Substitutions in a helical minibinder against CopC

The surface this binder covers combines short stretches of strand with neighbouring loops, and it carries aromatic, acidic and basic side chains. It belongs to CopC, a periplasmic copper homeostasis protein from an unclassified Brevundimonas.

Target sequence: MVDFTRAAPSVISAAILVATATPAFAHATLVRSNPTKDTTVAPMQRVQLTFSAHVETRFSTVQVVSASGRTVAGESAVGSDNRTLTATLTRPLAPGAYRVEWRIVSADGHRMQGDYGFTVR

Starting binder, 68 residues: QNYSREQMKSLIKEIQEFLQRMHEFYEEHLANPPPGDEEAKAARKLYRKMKETLLERVIELREMLEQQ

Here is the predicted structure of the unmutated complex.
């Protein structure tokens, strides 16, 4: 193991010095979604949300909720770009109205959340 | 330990500001190290562990505020 007492203080100190500058990091906002908000789409198995900033996989989730209020089974993960949160469902969505509910934590620890609806024909 | 709501909000903000600066430093200096750089590899591991710990702390503090 590298000597953390020597390496860690140097790395953290440099980060602190850089942090005296005004951060250019914007709060993560939803930039794109597939399905698009308030649209009607063919049956599908994936919901993708792209955010304006990096999101943390371990602390971010997306769920698809049916009109009856049931959460549709699936897994979510953040892609290699660290900005796209994807819910992959175990089955294609049946026709009906759905809501996407999302919660993210950005790399700087800010929490954002939202939801939107779409329809499957 | 008992923190007031304002103390918890202040601590959350301080941790978030530190996380922002850590993220900027990581992206500039640690994300793409030369192959075989064991010191950079160790620094990346420390960065990830510290980030995860601080994020968990922020989430815990926010949950405590919401329970009030």
């Amino acid at each position: 193991m590298v000597d953390f007492t020597r390496a860690a203080p140097s790395v953290i100190s440099a980060a602190i010095l850089v942090a005296t500058a005004t951060p250019a990091f914007a709060h993560a906002t939803l930039v794109r979604s597939n399905p698009t908000k308030d649209t009607t789409v063919a049956p599908m198995q994936r919901v993708q949300l792209t955010f304006s900033a990096h999101v943390e996989t371990r602390f971010s989730t997306v769920q698809v909720v049916s009109a009856s209020g049931r959460t549709v089974a699936g897994e979510s993960a953040v892609g290699s770009d660290n900005r796209t949160l994807t819910a992959t469902l175990t089955r294609p969505l049946a026709p009906g109205a759905y809501r996407v509910e999302w919660r993210i934590v950005s790399a700087d620890g800010h929490r954002m959340q939202g939801d939107y609806g779409f329809t499957v024909r | 330990q008992n923190y007031s709501r304002e103390q918890m909000k202040s601590l959350i903000k301080e941790i978030q500001e530190f996380l922002q600066r850590m993220h900027e430093f990581y992206e500039e200096h640690l994300a793409n190290p030369p192959p075989g750089d064991e010191e950079a590899k160790a620094a990346r591991k420390l960065y990830r562990k510290m980030k995860e710990t601080l994020l968990e702390r922020v989430i815990e503090l926010r949950e405590m505020l919401e329970q009030q």

All structures and binding outcomes here come from computed models of the complex, and none is measured. Each step alters the template, meaning the best design so far. Target residues are introduced with the name CopC, and all others belong to the binder.

1. The starting design has no reliably modelled position on CopC, so R62 and E66, in helix 2, have no assigned partners. Do R62L and E66D compromise predicted binding? Result: No, they improve it greatly, and this variant becomes the template. L62 lies against CopC R111, and D66 forms a salt bridge with it. Removing a positive charge near that arginine plausibly helps, though the two substitutions are not tested separately.

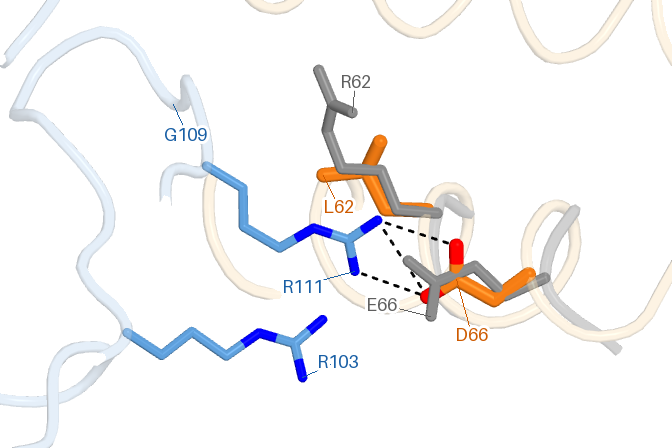
R62L and E66D beside CopC G109 and R111, with old side chains gray, new ones orange and target residues blue. These views use one predicted model apiece and draw its polar contacts as dashes; only those that persist from model to model count as bonds in the text.

2. In helix 1, Q20 grazes CopC P23, A24, A26 and D108, while H29 and L30 have no stable contacts. In helix 2, E56 rests on CopC R58 and F59, pairing with the arginine's charge. What is the predicted verdict on Q20K, H29Y, L30A and E56M? Result: Strongly unfavourable, and the template stays. The binder can no longer be placed reliably, perhaps partly because methionine cannot keep the salt bridge.

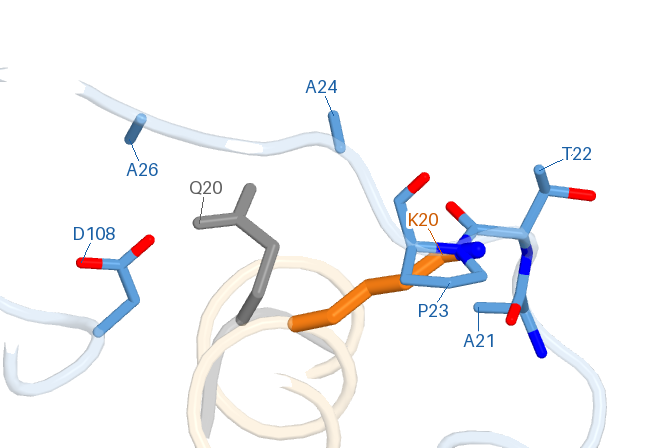
Q20K near CopC P23, A24, A26 and D108.

3. H23 touches CopC H54 and A107, E24 brushes CopC T22 and P23, I59 meets CopC V105, and E63 has no regular partner. Is predicted binding preserved, improved or reduced following H23F, E24R, I59V and E63D? Result: Improved, and all four are carried forward. F23 sits against CopC F25 and H54, V59 meets CopC F59, and D63 forms a salt bridge with CopC R111, while R24 only grazes CopC T22. Elsewhere, Q20 gains a hydrogen bond to CopC D108, V58 reaches CopC G109, and Q16 loses its hydrogen bond to CopC H110. Aromatic packing and the added charge pair may both contribute.

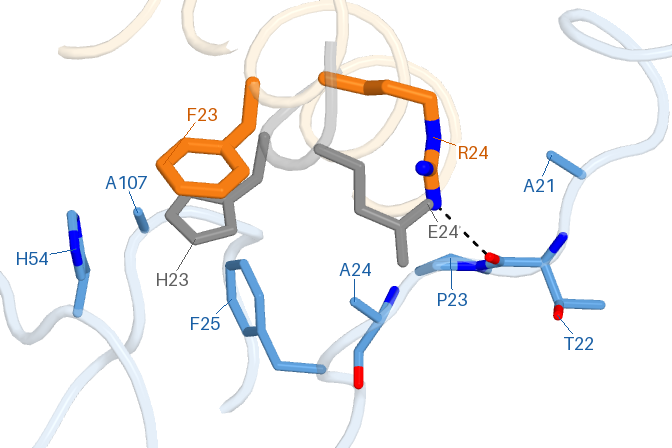
H23F and E24R with CopC T22, F25, H54 and A107.

4. R24 skims CopC T22, while E52 forms a salt bridge with CopC R58 but lies near the like-charged CopC E56. Does R24Y with E52Y sort as a stronger binder, a weaker binder or no change? Result: A much weaker binder in the prediction, so neither is kept. No dependable complex emerges. Losing the salt bridge may outweigh any relief from repulsion, or the rings may fit poorly.

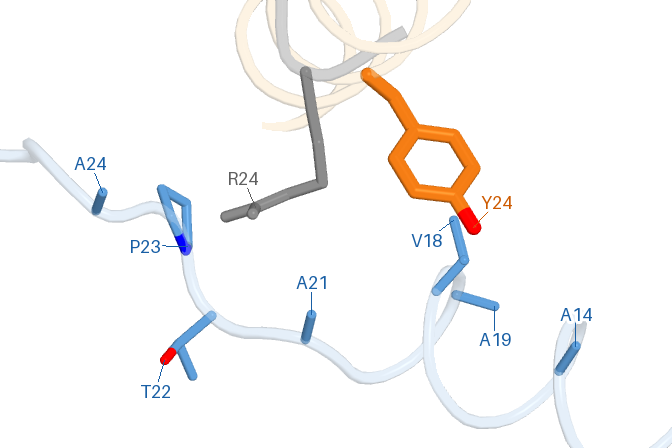
R24Y near CopC A21, T22 and P23.

5. Q16 hydrogen bonds to the backbone of CopC G109, and Q20 to CopC D108. L55 rests on CopC E56 and F59, and D66 pairs with CopC R111. In which direction do Q16P, Q20D, L55F and D66Y shift predicted affinity? Result: Sharply downward, and the set is dropped. The model finds no convincing binding mode. Possible causes include a helix-breaking proline, an aspartate facing CopC D108 and a lost salt bridge.

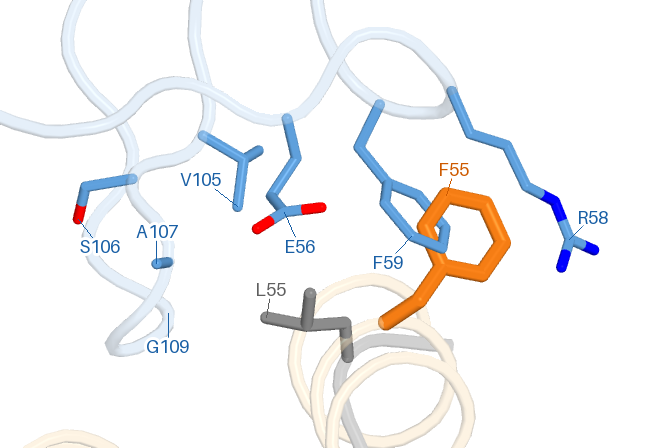
L55F among CopC E56, R58, F59 and V105.

6. Q20 hydrogen bonds to CopC D108, E27 just reaches CopC H54, and E14 and E17 make no lasting contact. Are E14Q, E17Q, Q20W and E27M likely to reinforce the interaction? Result: Yes, it is predicted to strengthen, and all four enter the template. W20 spreads across CopC T22, P23, A24, F25 and D108, and M27 settles against CopC H54, while Q14 and Q17 stay off the interface. The gain could reflect added packing, reduced negative charge or both.

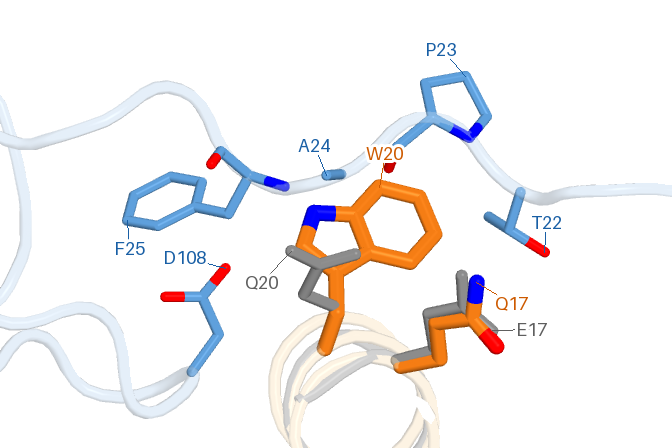
Q20W and E17Q with CopC T22 to F25 and D108.

7. L19 touches CopC D108, and F23 meets CopC F25, H54 and A107. Binder E52 and E56 both pair with CopC R58. Do L19I, F23L, E52D and E56M compromise predicted binding? Result: Yes, severely, and the template stands. I19 and D52 keep their partners, but L23 retains only CopC F25, and M56 only CopC F59. W20 and M27 also lose contacts. New links from R48 to CopC E56 and from K51 to the CopC A107 backbone apparently cannot offset the lost packing and salt bridge.

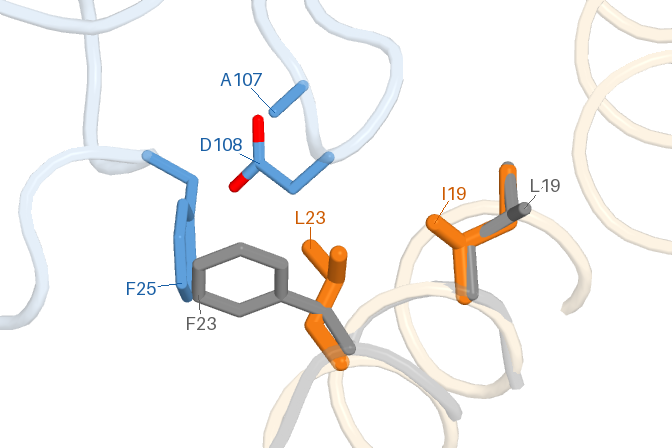
F23L and L19I beside CopC F25, A107 and D108.

8. Q16 lies along CopC G109 and H110, bonding to the glycine's backbone, and F23 contacts CopC F25, H54 and A107. What is the verdict on Q16N with F23W? Result: Unfavourable, with far weaker predicted binding, and both are discarded. The binder's placement becomes uncertain. Asparagine may be too short for the hydrogen bond, or tryptophan too large for its site.

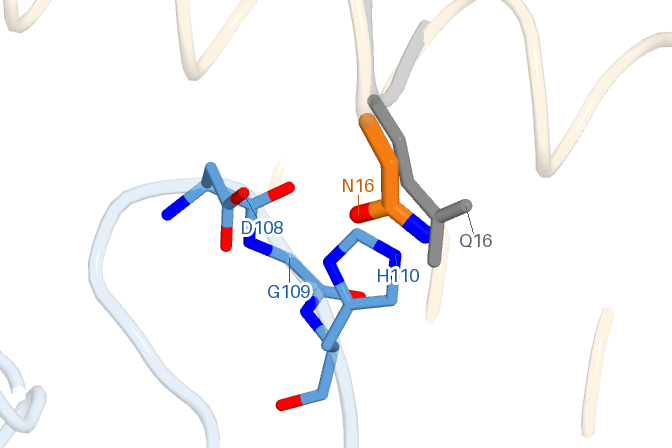
Q16N beside CopC D108, G109 and H110.

9. W20 covers CopC T22 to F25 and D108, whereas L11, Q14 and F18 have no consistent target contact. Is predicted binding preserved, improved or reduced following L11M, Q14E, F18T and W20G? Result: Roughly preserved, and the template is unchanged. G20 hardly reaches CopC D108, the binder shifts, and V58 leaves CopC G109. The contacts do not explain this tolerance, but it suggests the tryptophan is dispensable.

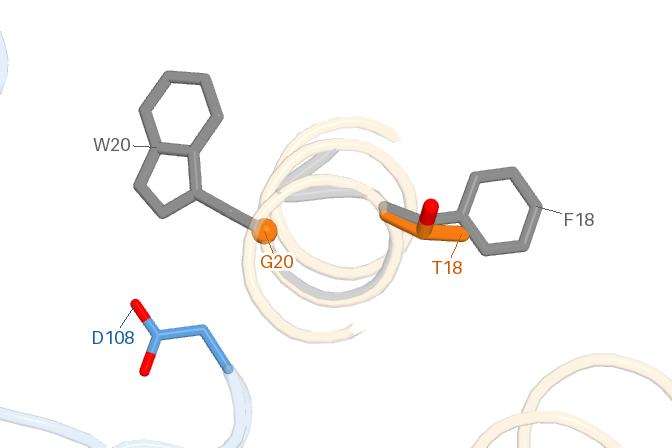
W20G and F18T with CopC D108.

10. W20 and F23 share CopC F25 among their partners, L62 leans on CopC R111, and A43 is off the interface. Which bin fits W20G, F23H, A43G and L62Q: stronger, weaker or no change? Result: A weaker predicted binder, which is not kept. G20 gives up the loop packing, yet H23 keeps the phenylalanine's partners. Q62 hydrogen bonds to CopC R111 and the CopC G109 backbone, and Q16 to CopC H110. Burying more polar side chains at 23 and 62 may cost more than these bonds repay.

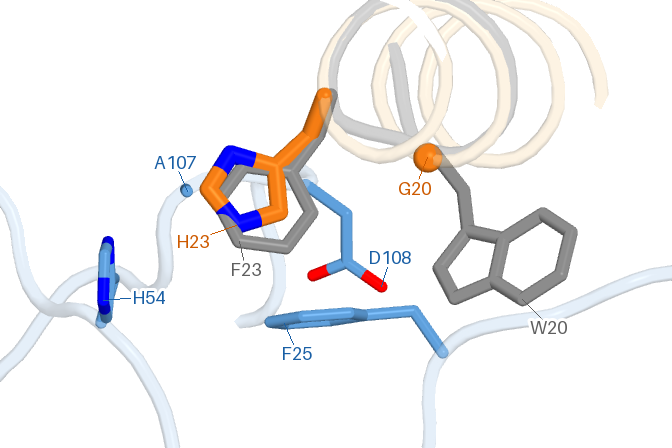
W20G and F23H with CopC F25, H54, A107 and D108.

11. L19 contacts CopC D108, F23 and M27 both lie on CopC H54, and R21 has no stable partner. Which way do L19F, R21Q, F23V and M27N move affinity? Result: Steeply downward in the prediction, so the template remains. No trustworthy arrangement is found. Smaller side chains at 23 and 27 probably strip packing from around CopC H54, and F19 may add crowding.

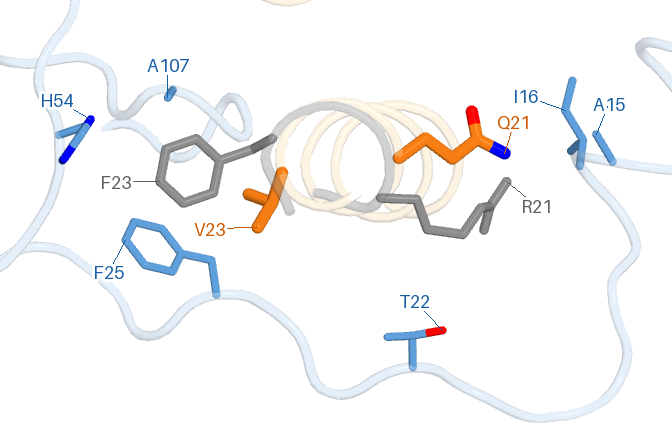
R21Q and F23V with CopC T22, F25, H54 and A107.

12. W20 spans CopC T22 to F25 and D108, and D63 pairs with CopC R111, while L11 and K41 have no steady partners. Are L11E, W20G, K41R and D63E likely to reinforce the interaction? Result: No, predicted binding stays about the same, and the template is retained. G20 only brushes CopC D108, E63 loses the salt bridge, and V58 parts from CopC G109. Neither W20 nor D63 appears essential.

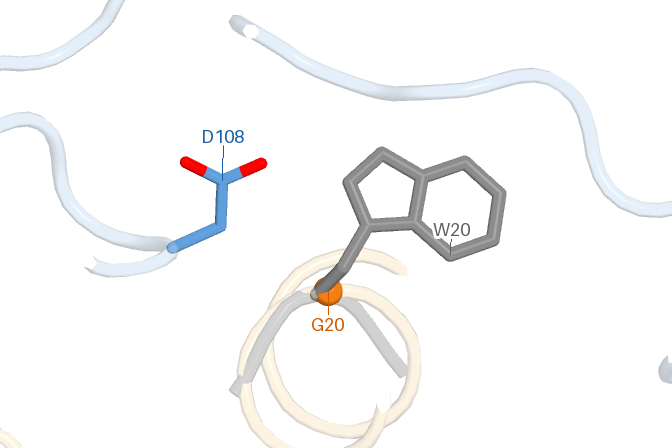
W20G beside CopC D108.

13. Binder E56 and D63 form salt bridges with CopC R58 and R111 respectively. W20 covers the loop around CopC P23, and Q1 makes no lasting contact. Do Q1E, W20Q, E56I and D63L compromise predicted binding? Result: Yes, and they are set aside. Q20 makes only glancing contacts, L63 has no partner, and I56 touches CopC R58 without a charge pair. Since step 12 tolerates changes at 20 and 63, E56I is the likeliest cause.

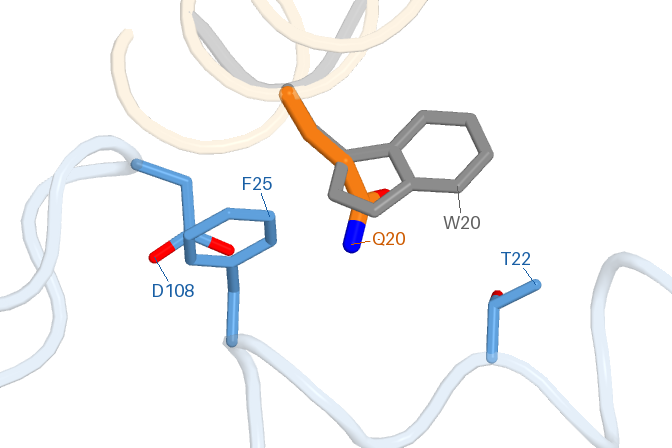
W20Q with CopC T22, F25 and D108.

14. F23 nestles against CopC F25, H54 and A107, D63 pairs with CopC R111, and Q14 and F18 are off the interface. What is the predicted verdict on Q14E, F18T, F23Y and D63E? Result: Very unfavourable, and none is kept. The complex cannot be modelled with confidence. Suspicion falls on the tyrosine's added hydroxyl, because the other substitutions are tolerated in steps 9 and 12, although there they accompany W20G.

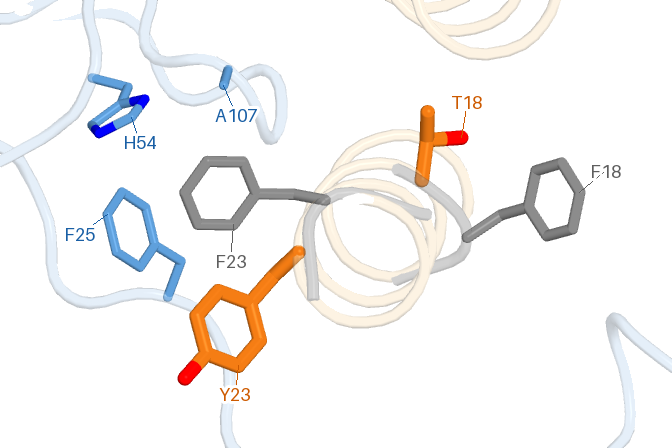
F23Y and F18T with CopC F25, H54 and A107.

15. W20 and F23 both touch CopC F25, D63 engages CopC R111, and Q7 has no regular contact. Is modelled binding preserved, improved or reduced following Q7E, W20K, F23R and D63E? Result: Reduced, so the template holds. The binder shifts, with K20 on CopC D108 and R23 only skimming CopC A107 and D108. E63 makes no salt bridge, and M27 leaves CopC H54. A flexible, charged side chain seems a poor replacement for the phenyl ring.

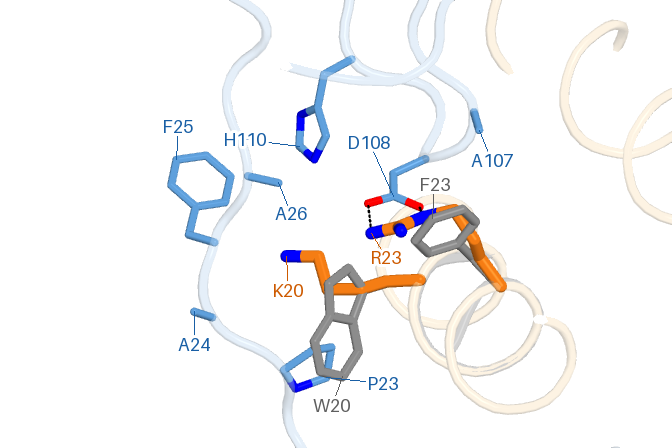
W20K and F23R near CopC F25, A107 and D108.

16. F23 contacts CopC F25, H54 and A107, and L62 lies along CopC R111. Does F23V with L62D sort as stronger, weaker or no change? Result: A far weaker predicted binder, and it is not adopted. V23 reaches only CopC A107. D62 gains a salt bridge to CopC R111 as D66 loses its own, and nearby packing rearranges. The exchange probably does little to make up for the missing ring and leucine.

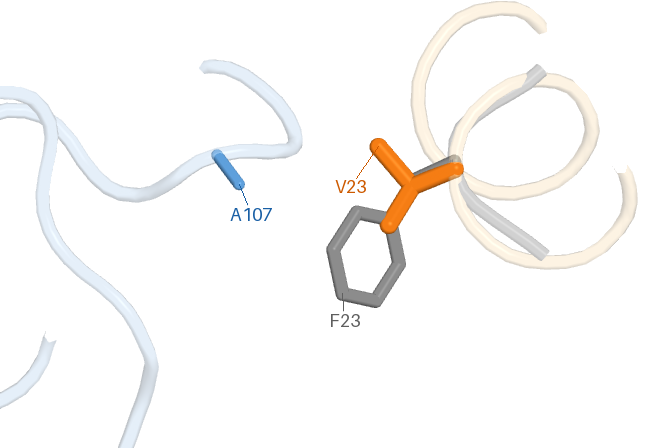
F23V beside CopC A107.

The best design is the template from step 6, carrying E14Q, E17Q, Q20W, H23F, E24R, E27M, I59V, R62L, E63D and E66D. It is predicted to bind far better than the start, with a confidently modelled interface.

Final sequence: QNYSREQMKSLIKQIQQFLWRMFRFYMEHLANPPPGDEEAKAARKLYRKMKETLLERVVELLDMLDQQ

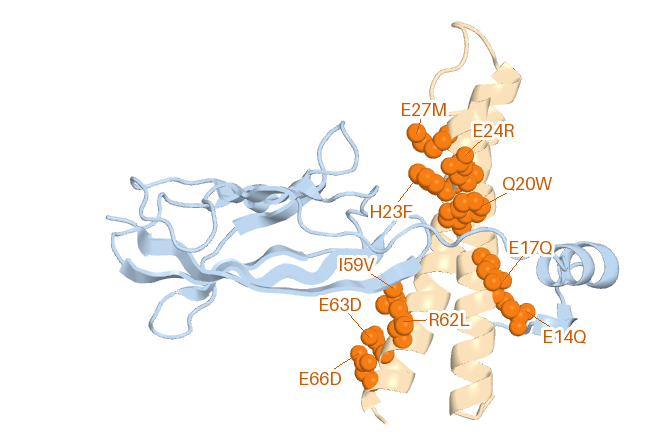
The whole final complex, with CopC pale blue, the binder pale orange and side chains that differ from the start as orange spheres.

On helix 1, the predictions favour phenylalanine at 23 against CopC F25, H54 and A107. Every variant that replaces it fares worse, though none changes it alone. Around it, methionine at 27 covers CopC H54, leucine at 19 meets CopC D108, and glutamine at 16 bonds to the CopC G109 backbone. Tryptophan at 20 packs broadly, but glycine can be tolerated there.

On helix 2, they favour aliphatic side chains bordered by complementary charges. L55 and V59 cover CopC F59, V58 meets CopC G109, and L62 lies on CopC R111. K51 pairs with CopC E56, glutamates at 52 and 56 with CopC R58, and aspartates at 63 and 66 with CopC R111, although the bridge from 63 appears optional. As far as these grouped substitutions show, the changes to avoid are smaller, larger or more polar residues at 23, polar residues at 62, proline or asparagine at 16, and loss of the acids facing CopC R58.